User: My target is Engulfment and cell motility protein 2-like, possibly just one domain: MPPPPPPPDIVKVAVEWPGANAQLLEFDQKRPLVSIIKEVCDGWSLPNPEYYTLRYADGAQLYITEQTRGDIKNGTILQLAVSPVGLG
The starting antibody Fv is: VH: QVQLQETGGGLVQPGGSMKISCVTSGFTFSKYKMSWVRQSPGKGLEWVAEIRNKDNSYTTYYAPSVKGRFTVSRDDSQNMVYLQMNNLRAEDTGIYYCAQERRLNLALEYWGQGTTVTVSS VL: DIVLTQTPLTLPVSPGQRATISCRASQSLVEIGINLLNWYQQKPGQPPKLLVHAASNLASGVPARFSGSGSGTDFTLTIHPVEPEDFATYYCQQNWETPWTFGGGTKLEIK

Predicted complex (target, then binder):
Amino acid sequence: MPPPPPPPDIVKVAVEWPGANAQLLEFDQKRPLVSIIKEVCDGWSLPNPEYYTLRYADGAQLYITEQTRGDIKNGTILQLAVSPVGLG
Amino acid sequence: QVQLQETGGGLVQPGGSMKISCVTSGFTFSKYKMSWVRQSPGKGLEWVAEIRNKDNSYTTYYAPSVKGRFTVSRDDSQNMVYLQMNNLRAEDTGIYYCAQERRLNLALEYWGQGTTVTVSS
Amino acid sequence: DIVLTQTPLTLPVSPGQRATISCRASQSLVEIGINLLNWYQQKPGQPPKLLVHAASNLASGVPARFSGSGSGTDFTLTIHPVEPEDFATYYCQQNWETPWTFGGGTKLEIK
Repeated sequence: MPPPPPPPDIVKVAVEWPGANAQLLEFDQKRPLVSIIKEVCDGWSLPNPEYYTLRYADGAQLYITEQTRGDIKNGTILQLAVSPVGLG
Repeated sequence: QVQLQETGGGLVQPGGSMKISCVTSGFTFSKYKMSWVRQSPGKGLEWVAEIRNKDNSYTTYYAPSVKGRFTVSRDDSQNMVYLQMNNLRAEDTGIYYCAQERRLNLALEYWGQGTTVTVSS
Repeated sequence: DIVLTQTPLTLPVSPGQRATISCRASQSLVEIGINLLNWYQQKPGQPPKLLVHAASNLASGVPARFSGSGSGTDFTLTIHPVEPEDFATYYCQQNWETPWTFGGGTKLEIK
């Protein structure tokens, strides 16, 4: 039996933002999370991406971190959210 | 105002080479992925190539019909996208557009006016 | 490659009427609840112009008389009411998988 293929580096996710239809994001597993958040913010014309973070829409894991990002798969639904620590 | 303008088209013989360019303005070019799309009476609209931005490692993708013959590149300091076309064939004849891709929900948001490439003996 | 089949090839309508243009995909274009199908308008001598992305989202500056609908393999662009500036060719295009492909077009003509 051939070995299973490696996980793809780019996965397709839906991103939600309040008051807008969910949109497709190509989530690159190798890009820094801050760069991905910046791209999402730019897609909705939101300045200061450091004030935002991504979290799971289902509530099981509220925030995405560099340590947990590898668990994101095709079909994951994420939300762009104001970071709870961003205004500190 | 977003503007895209292609240049460099013309007549070329089969097997020849040509490089076309797209100059852009009115947006922060380095933040956007860019595509080339061509149009001909026989094949209609056909996506040709994509080059991603710096934050996406400048990765390139090609339609099977051009892979190995065409090379897309960009110069973020000049706001330019290029398409190097080698070993041209009659079926490569058409109007070549550059286009700015959306950041979310992949689509070709703004298009240039196009430059015509004619491959004929 | 995903084939997009548009019907009709030509659509005669009078200004003020409703125009309905269909696009059928050779496979489902739904990814995670999002339909990866776009619509473009093209007038002679001009490049295509984005009208609708992800099946139903109007692009910036597109009048509300345009709407997109559909899911999976069957998609519709509706123009109501048709205005004189709407006579053009309309194309669907998919982003499900590379190569991105376009439909053959529907020419909206004055009746």
How does it sit?

Model: The structures are predictions, and every effect on binding comes from a computed assessment of the interface rather than an experiment. Numbering runs sequentially along each chain.

In CDR-H3, heavy-chain N105 pairs backbones with target L24, while heavy-chain L104 rests against target Q23, L25, G43 and W44. Salt bridges link heavy-chain K33 and R52 to target E26, and heavy-chain K31 and R103 to target D42. Light-chain I32 and I34 cover target A14 and L24.

User: What does light-chain L36Q+N57D do?

Model: Predicted stability is essentially unchanged, so the start remains the current lead. Glutamine still touches target L24, and aspartate keeps the hydrogen bond to target N21. Both seem to take over the old roles.

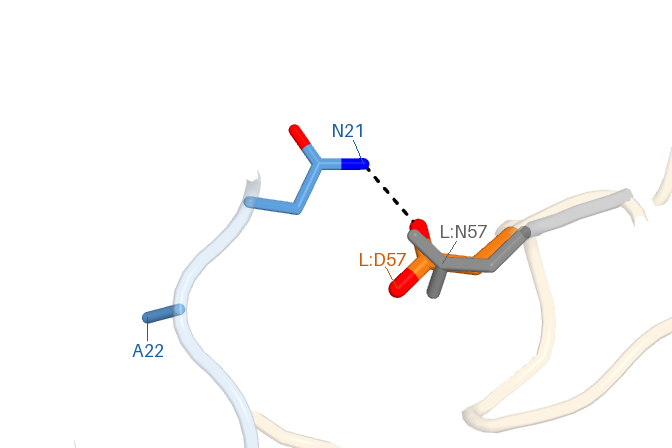
Light-chain N57D near target N21 and A22, with the old side chain gray, the new one orange and target residues blue. Here and below, any dashes link polar atoms that lie close in one sampled model; only those that persist from model to model count as bonds in the text.

User: And heavy-chain D55Q + light-chain N57L?

Model: This variant is expected to be a weaker binder. Originally, the aspartate's backbone hydrogen-bonds to target R31 and the asparagine to target N21. Leucine's side chain cannot hydrogen-bond, but the variant's placement is uncertain and neither edit can be blamed alone.

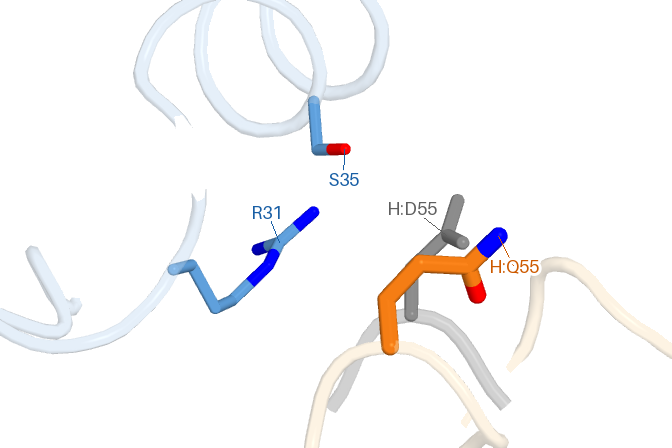
Heavy-chain D55Q overlaid on the earlier pose, near target R31 and S35.

User: What about light-chain I34Y?

Model: It is predicted to destabilize the complex. Isoleucine in CDR-L1 fits against target A14, Q23 and L24. Tyrosine may be too bulky there, though no reliable pose confirms that.

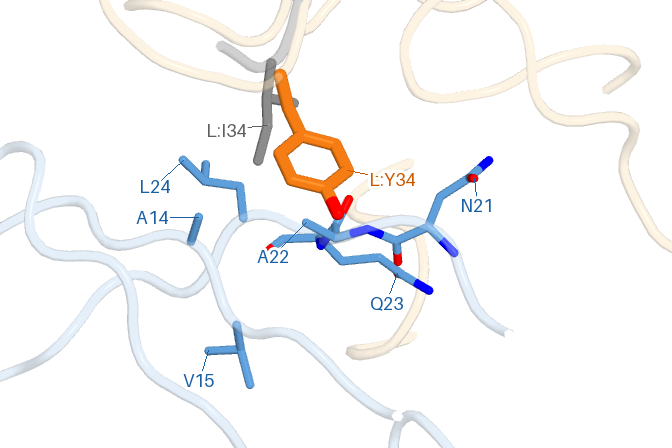
Light-chain I34Y overlaid on the earlier pose, near target A14, Q23 and L24.

User: Heavy-chain R102Q?

Model: A weaker binder is expected. The arginine hydrogen-bonds to target Q23, which the shorter glutamine might not reach, but the new contacts are uncertain.

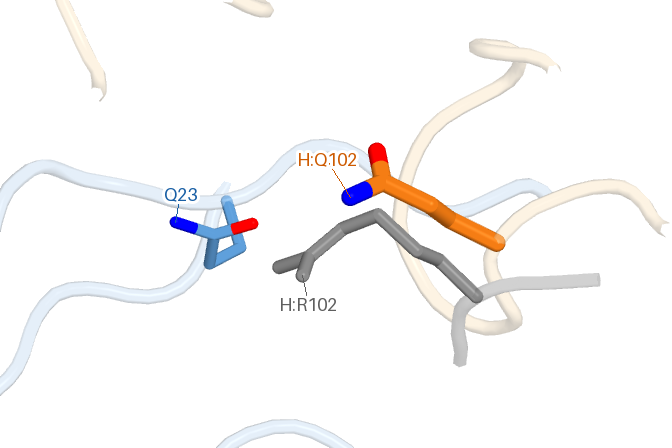
Heavy-chain R102Q beside target Q23.

User: How does heavy-chain L104T fare?

Model: The edit is predicted to destabilize the complex, so the start still leads. The variant cannot be placed reliably. Small, polar threonine probably covers less of the surface around target L25 and W44 than leucine does.

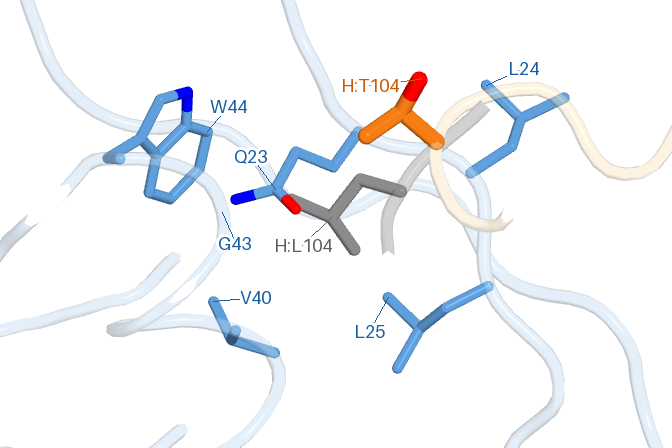
Heavy-chain L104T among target Q23, L25, G43 and W44.

User: And light-chain T98R?

Model: This is predicted to stabilize the complex and becomes the current lead. Threonine in CDR-L3 has no lasting target contact, whereas the long, positive arginine reaches target E26. That salt bridge apparently outweighs the one heavy-chain K33 loses with the same glutamate.

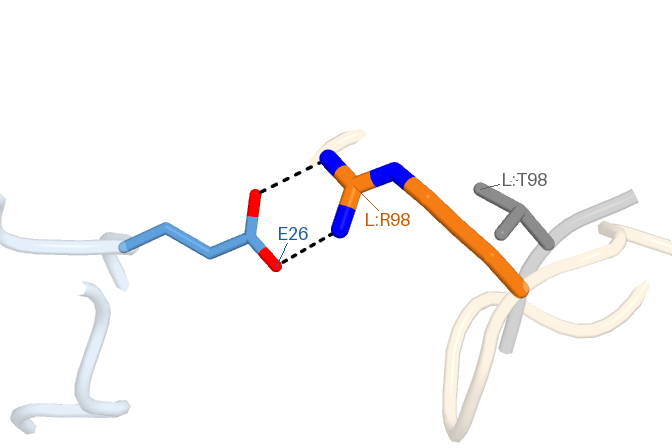
Light-chain T98R beside target E26.

User: What happens with heavy-chain T59Y?

Model: The variant is expected to be a stronger binder, and the edit carries forward. Threonine in CDR-H2 makes no steady contact, but tyrosine lies along target P5 through P8. Aromatic rings pack well against prolines, which plausibly explains the gain. Heavy-chain K33 also regains its bridge to target E26.

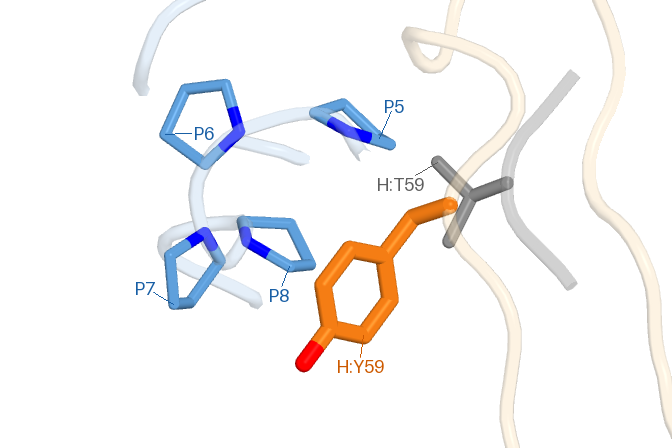
Heavy-chain T59Y alongside target P5 through P8.

User: What does heavy-chain R102Q do in this background?

Model: Expected binding stays about level, and the edit is not kept. The hydrogen bond to target Q23 disappears, and glutamine finds no steady partner. Perhaps the contacts from light-chain R98 and heavy-chain Y59 now make that bond dispensable.

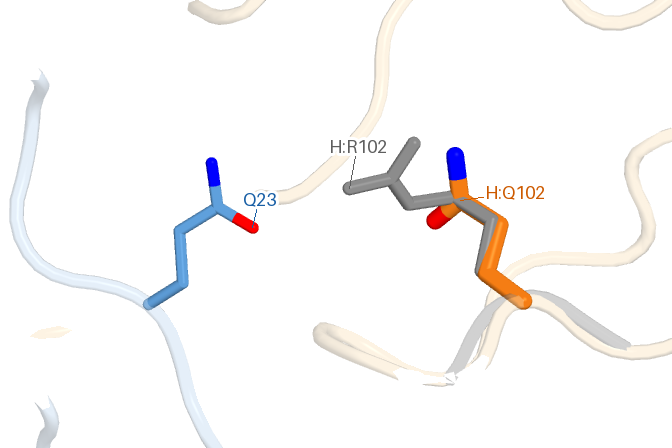
Heavy-chain R102Q near target Q23.

User: And heavy-chain L104H?

Model: It is predicted to destabilize the complex severely. Histidine hydrogen-bonds to target Q23 and the E39 backbone, but loses leucine's contact with target W44. Heavy-chain D55 and N56 also lose hydrogen bonds to target R31. As with threonine, polarity seems a poor substitute for hydrophobic packing here.

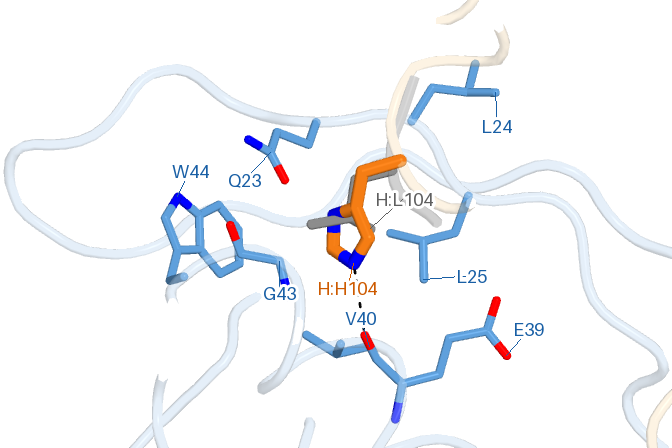
Heavy-chain L104H among target Q23, L25, E39 and W44.

User: How about heavy-chain N56V+R102N?

Model: A much weaker binder is expected. In the current lead, heavy-chain N56 hydrogen-bonds to target R31 and heavy-chain R102 to target Q23. Both bonds may be lost, but the pose is unresolved and the edits' effects cannot be separated.

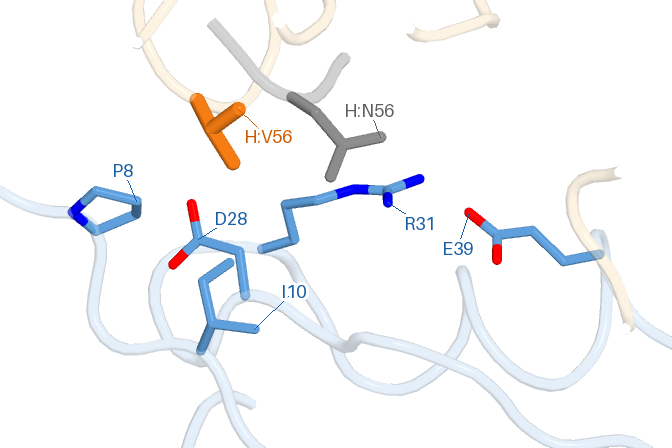
Heavy-chain N56V near target D28 and R31.

User: Light-chain E31P?

Model: This edit is predicted to destabilize the complex greatly. The glutamate touches target K12 and L24 and hydrogen-bonds to target N74. Proline lacks that polar group and might distort CDR-L1, although there is no dependable structure to check.

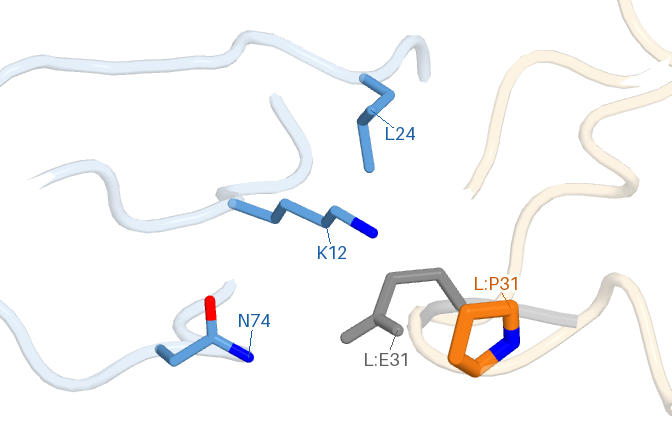
Light-chain E31P overlaid on the earlier pose, near target K12, L24 and N74.

User: What does heavy-chain R103I+L104F do?

Model: Together they are predicted to stabilize the complex, and both join the current lead. Isoleucine gives up arginine's salt bridges to target E39 and D42, lying against D42 and G43 on that helix. Phenylalanine keeps leucine's partners and adds target V15 and V40. Heavy-chain K33 meanwhile switches from target E26 to E39. Fuller hydrophobic packing may repay the lost bridges, though neither edit is tested alone.

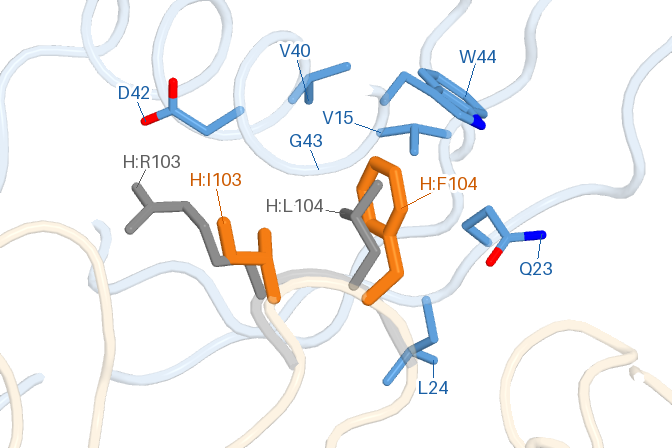
Heavy-chain R103I+L104F among target V15, V40, D42, G43 and W44.

User: And heavy-chain R52M?

Model: This variant is expected to be a stronger binder and becomes the current lead. Methionine trades the salt bridge with target E26 for packing against target I10 and E26. Nearby, heavy-chain D55 gains a salt bridge to target R31. With light-chain R98 already pairing with the glutamate, a flexible nonpolar side chain may be more useful than another positive charge.

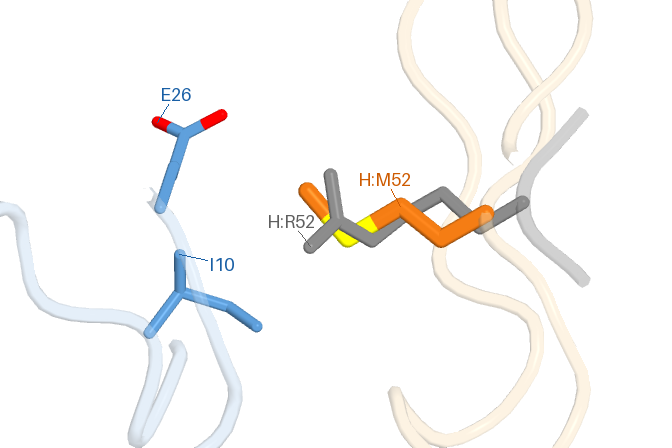
Heavy-chain R52M beside target I10 and E26.

User: What about heavy-chain K31H?

Model: Predicted stability hardly moves, so lysine stays. Histidine in CDR-H1 replaces the salt bridge to target D42 with a hydrogen bond, suggesting that either polar contact serves.

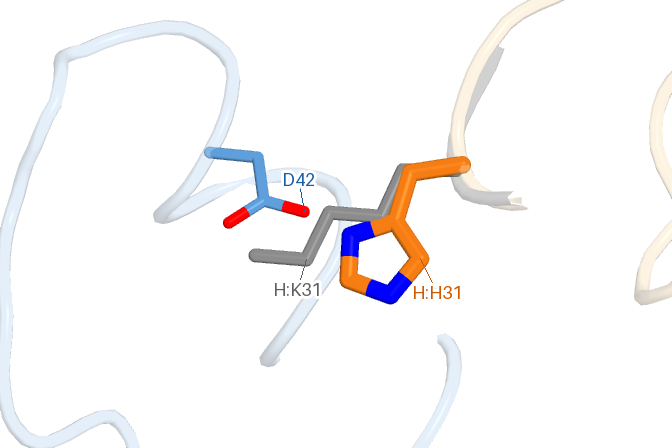
Heavy-chain K31H beside target D42.

User: And heavy-chain I103Y?

Model: It is predicted to destabilize the complex, so isoleucine stays. Tyrosine still touches target E39 and D42 but loses target G43, and heavy-chain K31 loses its bridge to target D42. The larger ring may crowd this edge of the helix.

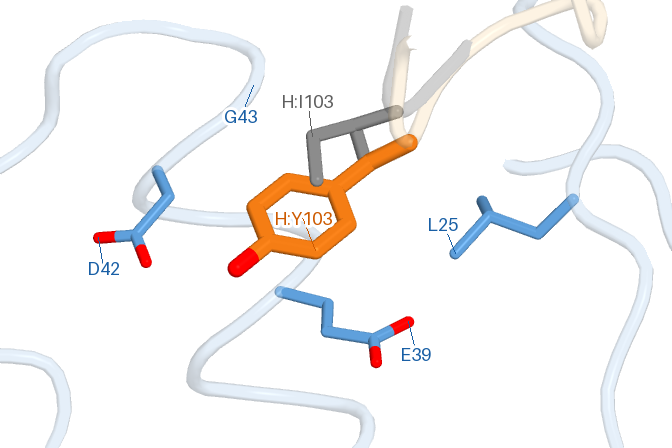
Heavy-chain I103Y near target E39, D42 and G43.

User: Which design comes out best, and what does this target want?

Model: The best combines light-chain T98R with heavy-chain R52M+T59Y+R103I+L104F. Its interface is confidently modelled, and it is expected to be a much stronger binder than the start: VH: QVQLQETGGGLVQPGGSMKISCVTSGFTFSKYKMSWVRQSPGKGLEWVAEIMNKDNSYYTYYAPSVKGRFTVSRDDSQNMVYLQMNNLRAEDTGIYYCAQERIFNLALEYWGQGTTVTVSS VL: DIVLTQTPLTLPVSPGQRATISCRASQSLVEIGINLLNWYQQKPGQPPKLLVHAASNLASGVPARFSGSGSGTDFTLTIHPVEPEDFATYYCQQNWERPWTFGGGTKLEIK

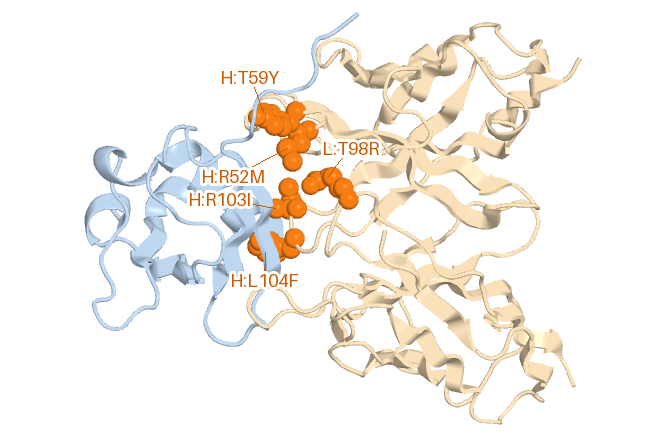
The final complex, with the target pale blue, the binder pale orange and side chains that differ from the start as orange spheres.

The predictions favor a hydrophobic CDR-H3, with heavy-chain F104 against target L25, V40 and W44 and heavy-chain I103 on the helix, next to the backbone pairing of heavy-chain N105 with target L24. In CDR-H2, they favor nonpolar methionine at 52 and an aromatic ring at 59, which finally rests on target P8 and I10. In the light chain, they favor a long positive side chain at 98 for target E26, and isoleucine at 34 over target A14 and L24.

Around this core, they support keeping polar partners for target D42, R31 and N21, at heavy-chain 31, heavy-chain 55 and 56, and light-chain 57 respectively, though evidence for the last three positions comes only from paired edits. They disfavor polar residues at heavy-chain 104, tyrosine at heavy-chain 103 or light-chain 34, and proline at light-chain 31.